The target is a ribonuclease HI family protein from Undibacterium.

Target sequence: MKNKSALPDADWHAAFDGSCSPNPGRCRIAGVLRHLPTGESFQWARNAGEGDSSDAEYQALIALLREMERHYQAGQSVRIQGDSQVVIQDVLGTASRPAAVLAAYREEAQAILSRFPHWQLRWVPRHRNQEADQLLRQPA

Starting binder sequence: RYRIYAEEEFEEELEKAWEKFRERYGGDEFSEDLSDEQALAFFNYYMNEAAEDGDFDFWLYKD

Backbone model:
């Protein structure tokens, strides 16, 4: 057996998305946090100031991580997905030349992530991040 | 510790993606236990490749 490939169970499913229209310009962020055993779901979408798509996506990740902190109980695990390759690589610390303009976001996101002993992360293409993307498009 | 996982229906795709990764970047044989560095490198490789194709779901698991 090479690598064990079965996905471990998780207690929470989480997705984030952010965009700016125009880019750069006015940004919106959205997120979903779902407790898998009970089906309880939390969703949000809001304006996130001005910036480019990386500003929006990172703010969306941070908003999700803060929402996770409100609901997280010790010993639980969370699955997180998003469609920003740049943000996911940056928060994992795997970019060979970390962008200085993202440093404040990176430090905040990593600090929050360090409080979760168990998490799972997936990058998905935009067309497979529709739950969060649909929230971005909904009027207030 | 980082590990790489896929849903059961995508296990064969994970093995193929791993073999493609090690063909490009070296590796004597597929290990049952990836180092943290290997897991992160594979995950980055997957994201870079999958961004063009969009076909596979692999998870990075932090323990």
């Amino acid at each position: 057996m090479k690598n064990k490939s079965a996905l471990p169970d998780a207690d929470w499913h989480a997705a984030f998305d952010g965009s700016c229209s125009p880019n750069p310009g006015r940004c919106r962020i959205a997120g979903v946090l779902r407790h898998l055993p009970t089906g309880e779901s939390f969703q949000w979408a809001r304006n996130a100031g001005e910036g480019d798509s990386s500003d929006a996506e990172y703010q969306a990740l941070i908003a999700l991580l803060r929402e996770m902190e409100r609901h997280y109980q010790a010993g639980q695990s969370v699955r997180i997905q998003g469609d920003s390759q740049v943000v996911i690589q940056d928060v994992l610390g795997t970019a060979s030349r970390p962008a200085a303009v993202l440093a404040a976001y990176r430090e905040e996101a990593q600090a929050i992530l360090s409080r979760f002993p168990h998490w799972q992360l997936r990058w998905v293409p935009r067309h497979r991040n529709q739950e969060a993307d649909q929230l971005l498009r909904q009027p207030a | 510790r980082y590990r790489i996982y896929a849903e059961e229906e995508f296990e064969e795709e994970l093995e193929k993606a791993w073999e493609k990764f090690r063909e490009r970047y070296g590796g004597d044989e597929f290990s049952e236990d990836l180092s943290d560095e290997q897991a992160l490198a594979f995950f980055n490789y997957y994201m870079n490749e999958a961004a063009e194709d969009g076909d596979f779901d692999f998870w990075l698991y932090k323990d």

All structures here are predicted, and every effect on binding is computed from them rather than measured.

Q: How is Y2F/M47L/A51L/G54E predicted to change the starting binder's binding?

A: It boosts predicted binding, so this mutant becomes the reference, the design that further mutations build on. Binder F2 and L51 keep their predecessors' contacts with target W119 and W123. Binder L47 loses target I88 but gains a backbone hydrogen bond to Q85, and binder E54 gains one to target R128. These bonds may help, though no mutation is tested alone.

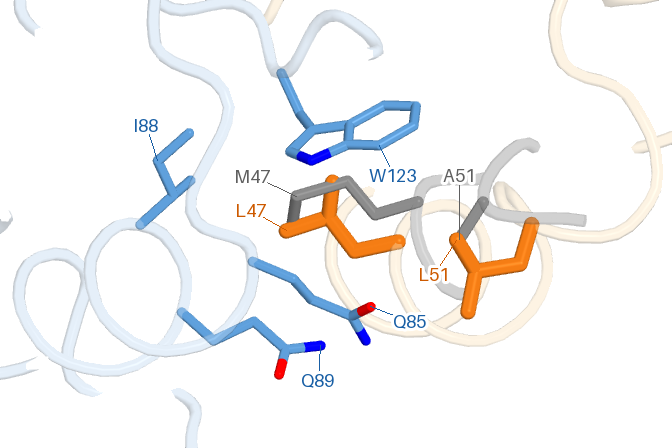
M47L/A51L near target Q85, I88, Q89 and W123, with old side chains gray, new ones orange and target residues blue. Each close-up shows one of several predicted models, with close polar atoms joined by dashes; some don't hold up in repeat predictions, and the text doesn't count them.

Q: Is the binder predicted to be worse than the reference after D63Y?

A: No, it is expected to bind about the same, and the reference stays. The terminal aspartate hydrogen-bonds to target H118, whereas tyrosine only grazes P117 and H118, so that bond seems dispensable.

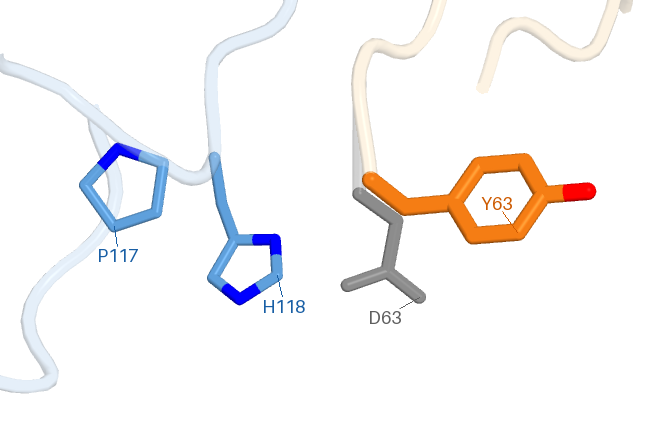
D63Y beside target P117 and H118.

Q: Does E8K/F10V/N48F/K62Y hurt predicted binding?

A: Yes, badly, and the mutant is dropped. It cannot be placed reliably on the target. In the reference, binder N48 hydrogen-bonds to target Q85 and Q89, which a phenylalanine side chain cannot do, and binder K62 lies against target W119. Either change could contribute.

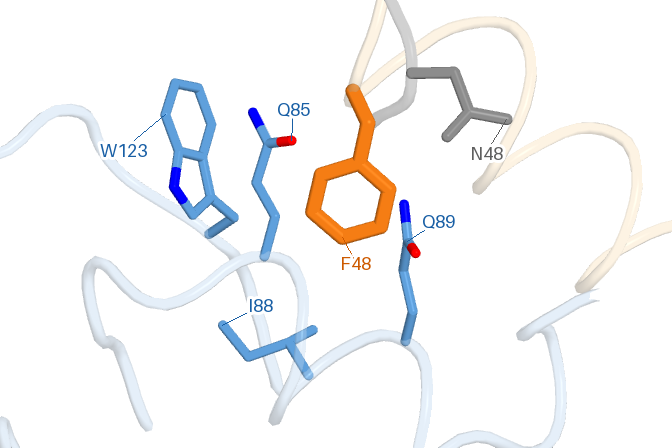
N48F among target Q85, I88, Q89 and W123.

Q: What does E32H/D57L do to modelled binding?

A: It leaves it much as is, and neither mutation is kept. Binder H32 reaches target S5. Binder L57 trades salt bridges with target R122 and R128 for packing against both arginines and W123, which may offset the lost attraction.

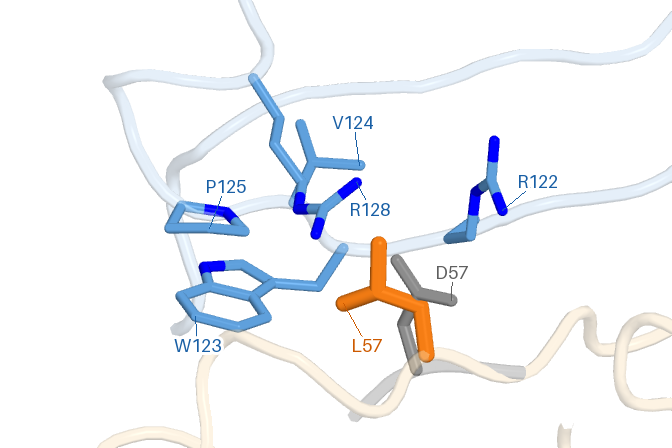
D57L near target R122, W123 and R128.

Q: Is L34M/Y46L/Y61E expected to bind worse than the reference?

A: No, it binds better in the prediction and becomes the reference. Binder M34 and L46 make no lasting target contact, and E61 rests against target Q120 as the tyrosine did. Elsewhere, binder E54 and L60 gain contacts with target H127 and W119, respectively, while binder D57 loses its bridge to target R128. The benefit may be indirect.

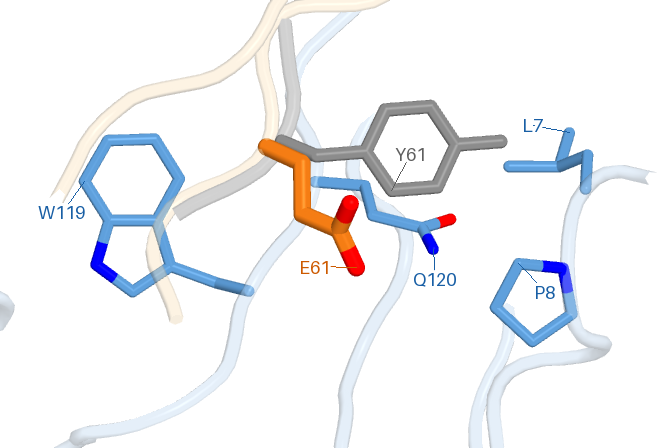
Y61E near target L7, P8, W119 and Q120.

Q: Does Y5V/E15R/W59D hurt computed binding?

A: No, it is essentially unchanged, and the reference stands. Binder V5 still meets target L7, and binder R15 hardly reaches the target. Binder D59 keeps the tryptophan's contacts with target Q120 and R122 and adds a salt bridge to R122, perhaps compensating for the missing ring.

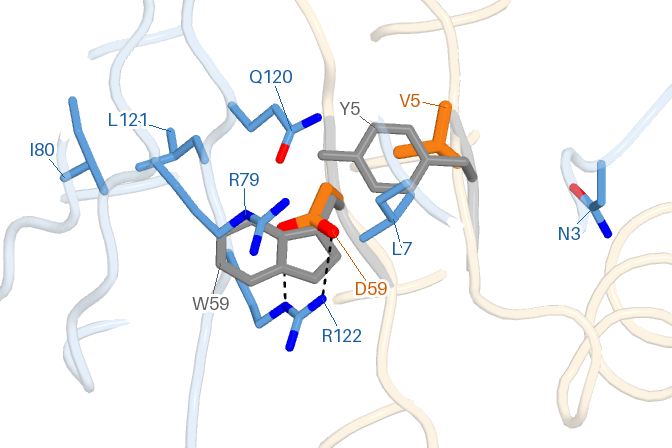
W59D/Y5V near target L7, Q120 and R122.

Q: How does W18Y change predicted binding?

A: It improves it, and the mutation is carried forward. Neither ring at this site in the binder's first helix holds a target contact, so the contacts do not explain the gain.

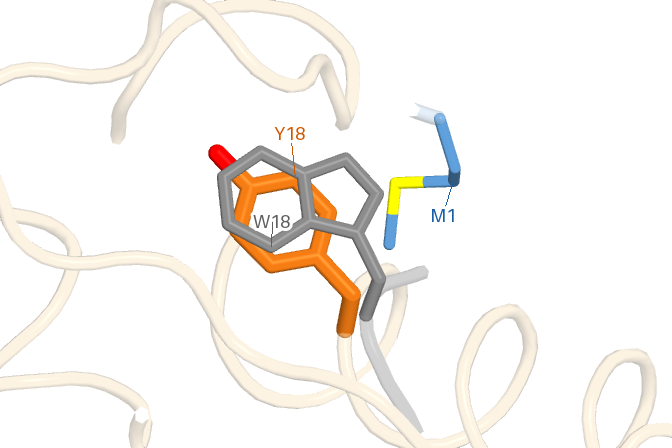
W18Y with target M1.

Q: Is predicted binding worse after E11P/L40G/N44H?

A: Yes, far worse, with no dependable bound arrangement, so the reference stays. Binder L40 had leaned on target T94, and binder N44 had hydrogen-bonded to target Q89 and T94. Besides disturbing these contacts, the mutations put proline and glycine into helices, which both tend to destabilize.

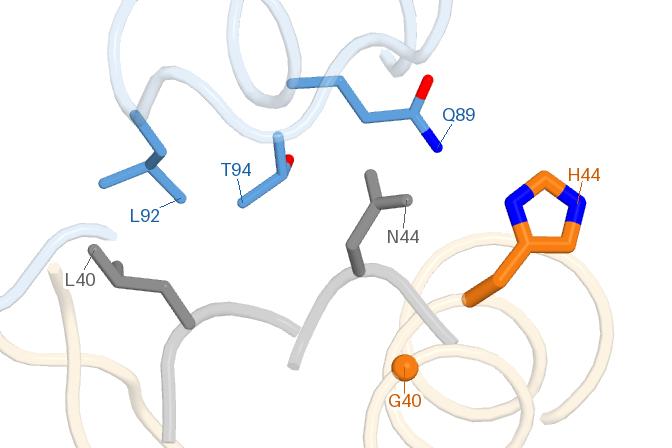
N44H/L40G facing target Q89, L92 and T94.

Q: Does Y5I/W59E weaken modelled binding?

A: Yes, greatly, and the pair is discarded. Binder position 5 shifts from target K2 to L7 and P8. Binder E59 loses target Q120 and forms a salt bridge with R79. The tolerated W59D kept Q120 and bridged to R122, so the acid's reach may matter, although Y5I could also be responsible.

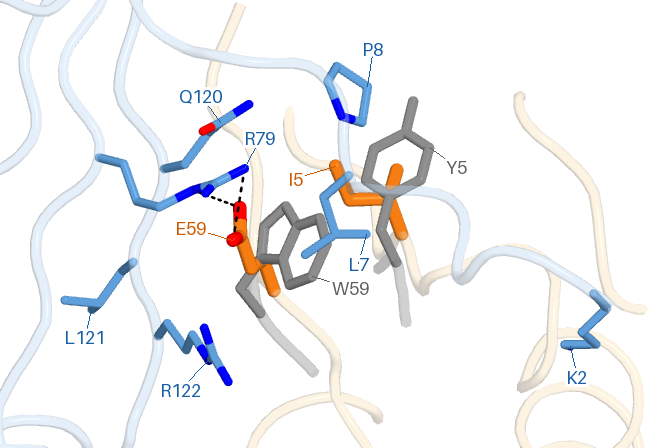
W59E/Y5I near target L7, R79, Q120 and R122.

Q: How does L60N alter expected binding?

A: It erodes it severely and is not kept. Binder L60 nestles against target L92 and W119 while its backbone pairs with target L121. Asparagine yields no reliable complex, probably because a polar amide suits this hydrophobic patch poorly.

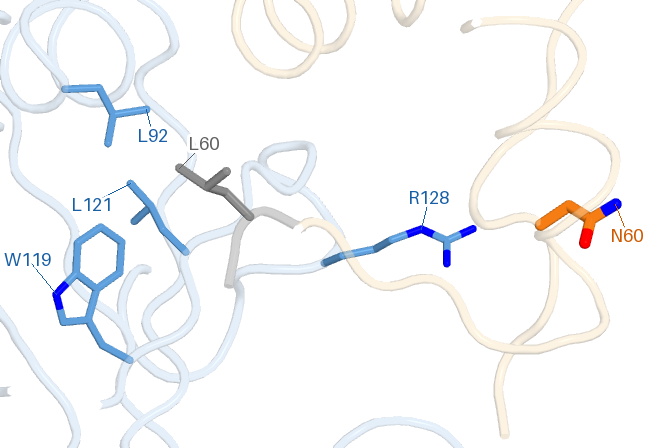
L60N overlaid on the reference pose, near target L92, W119 and L121.

Q: Is L14F/E32L predicted to be a worse binder than the reference?

A: Yes, predicted binding falls, and the mutant is set aside. Binder F14 gains target N3, but binder position 32 loses its faint contact with target M1 and K2. The backbone bond from binder L47 to target Q85 also disappears, which may outweigh the gain.

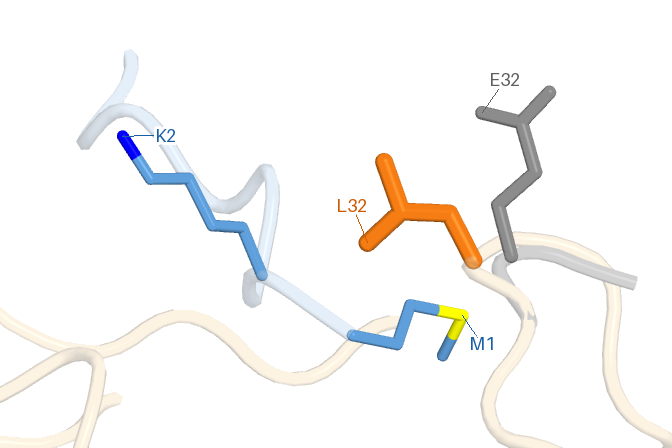
E32L near target M1 and K2.

Q: Does F2W/E7M/L40N hurt predicted binding?

A: Yes, sharply, and the reference remains. No trustworthy complex emerges. Tryptophan may be too bulky where binder F2 meets target W119, and asparagine replaces the nonpolar binder L40 beside target T94. Their effects cannot be separated.

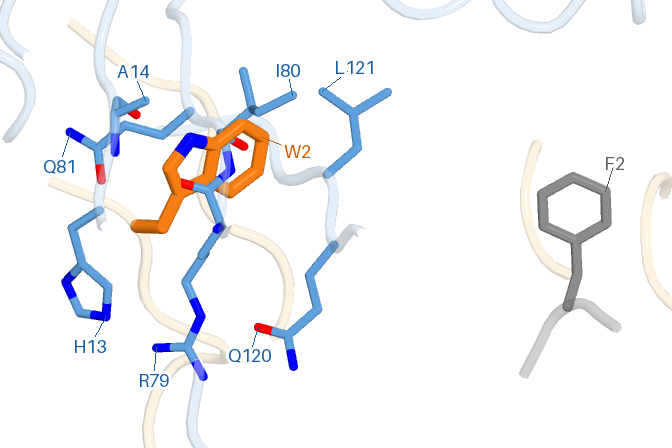
F2W overlaid on the reference pose, near target R79, Q120 and L121.

Q: What is the computed effect of Y5E/N48D/E54V?

A: It greatly erodes predicted binding, leaves the binder's placement uncertain, and is dropped. Aspartate lacks the hydrogen-bond donor that binder N48 can offer target Q85 and Q89, a plausible cause. Valine may also disturb the binder loop where E54 touched target P125 and H127.

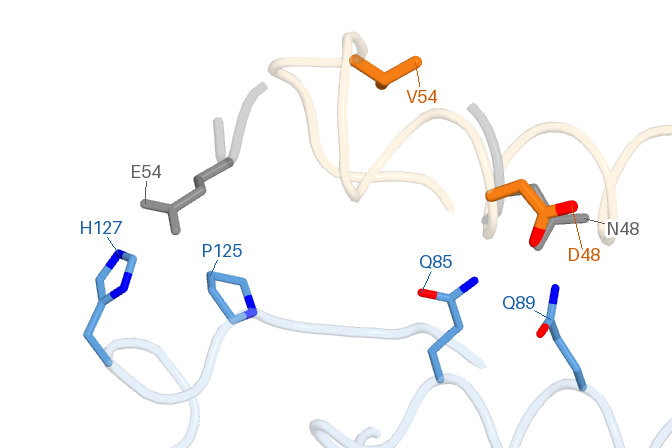
N48D/E54V overlaid on the reference pose, with target Q85, Q89, P125 and H127.

Q: Is the binder expected to be worse after I4V/Y5E?

A: No, it is predicted to bind better and becomes the reference. Binder position 5 releases target K2, binder W59 releases target L7, and neither new residue steadily touches the target. The contacts leave the gain unexplained, but Y5E now looks an unlikely sole cause of the previous mutant's decline.

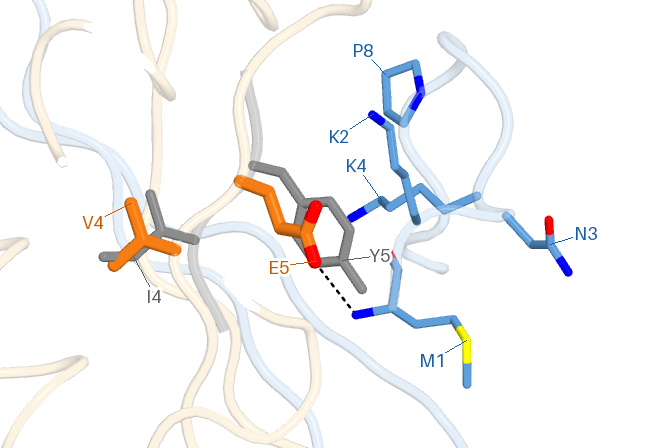
Y5E/I4V near target M1, K2, N3, K4 and P8.

Q: Does F10Y/E15R/F30Y harm modelled binding?

A: Yes, severely, so it is not adopted. None of these positions has a persistent target contact before or after. Yet binder L47 and K62 lose hydrogen bonds to target Q85 and P117, respectively, even as binder D57 regains its bridge to target R128. This suggests an indirect shift.

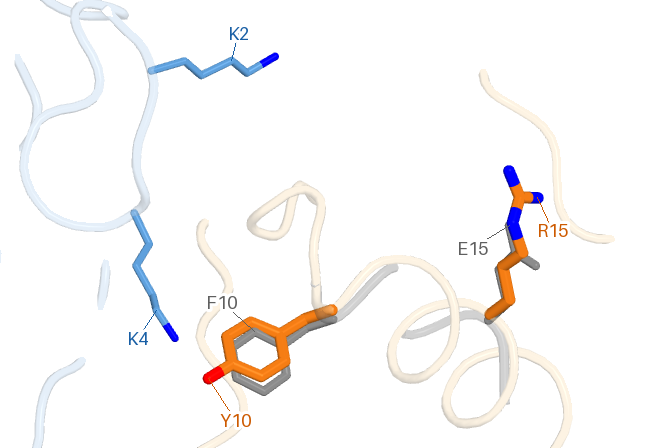
F10Y/E15R with target K2 and K4.

Q: How does F2Y/E54P/L60I change predicted binding?

A: It erodes it, and the reference holds. Binder Y2 and P54 preserve the earlier contacts. Binder I60 keeps its backbone pairing but packs against target L92 and L121 instead of L92 and W119, and hydrogen bonds to target Q85 and P117 vanish elsewhere. Isoleucine's branching may fit less well, though it is not tested alone.

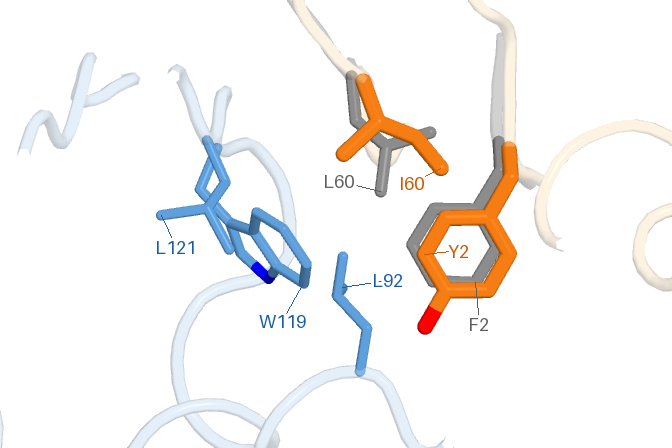
L60I/F2Y beside target L92, W119 and L121.

Q: Is Y45F/A50Y computed to bind worse than the reference?

A: No, predicted binding is about the same, and the pair is not kept. Both positions lie in the binder's second helix without steadily engaging the target, which probably explains their tolerance.

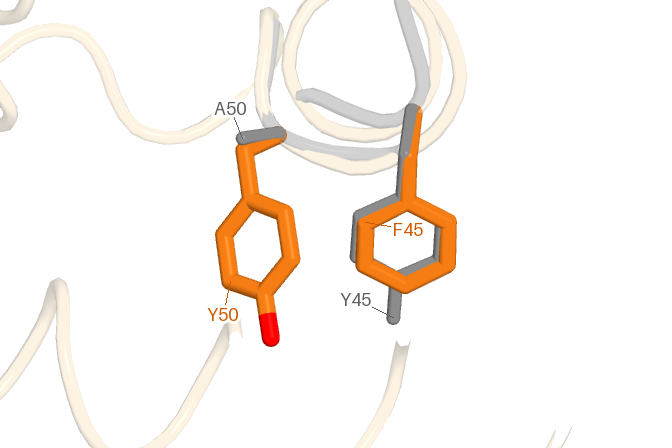
Y45F/A50Y, with no target residue close enough to draw.

Q: Does F30Y/A50Y hurt expected binding?

A: No, it is essentially unchanged, and the reference stays. Neither tyrosine settles against the target, and the loop mutation F30Y seems insufficient to explain the loss with F10Y/E15R/F30Y.

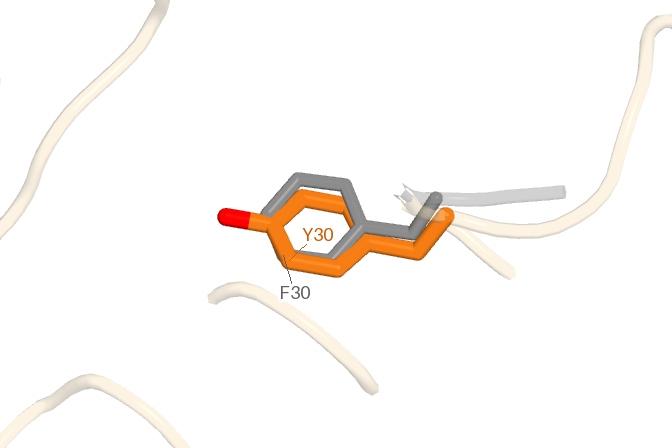
F30Y, with no target residue nearby.

Q: What does F10Y alone do to predicted binding?

A: It leaves it about as is and is not kept. Neither ring in this binder loop engages the target. Each mutation in F10Y/E15R/F30Y is thus tolerated in another setting, so that loss may depend on their combination or on the surrounding sequence.

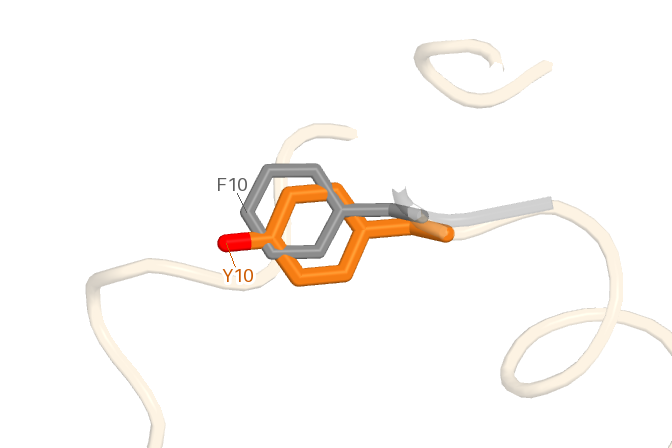
F10Y, with no target residue in view.

The best design carries Y2F/I4V/Y5E/W18Y/L34M/Y46L/M47L/A51L/G54E/Y61E and is predicted to bind far better than the start, with a confidently modelled interface.

Final sequence: RFRVEAEEEFEEELEKAYEKFRERYGGDEFSEDMSDEQALAFFNYLLNEALEDEDFDFWLEKD

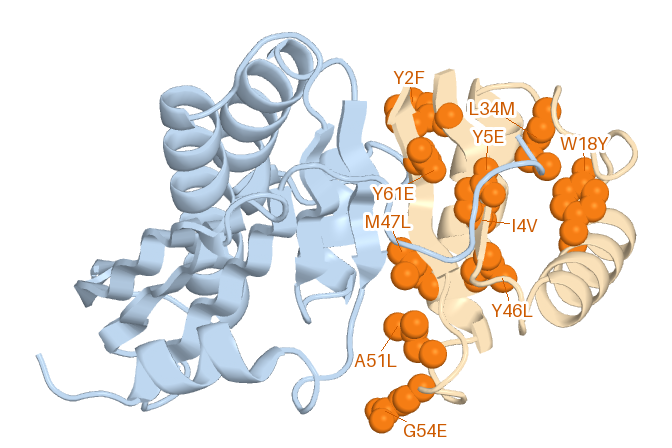
The final complex, with the target pale blue, the binder pale orange and side chains that differ from the start as orange spheres.

The predictions favor a binder strand whose backbone at positions 60 and 62 pairs with target L121 and W119. Leucine at binder position 60 covers target L92 and W119, flanked by the aromatic binder residues F2 and F43. In and just beyond the binder's second helix, they favor amides at 44 and 48 for hydrogen bonds to target Q85, Q89 and T94, with leucines at 40, 47 and 51 for packing. Acidic binder residues 7, 55 and 57 pair with target R122 and R128, although 57 also tolerates leucine. Binder position 59 accepts tryptophan or aspartate against target Q120 and R122.

The clearest thing to avoid is a polar residue like asparagine at binder position 60. Less certainly, since these mutations come in groups, the predictions disfavor replacing binder L40, N44 or N48, or placing tryptophan at 2 or glutamate at 59.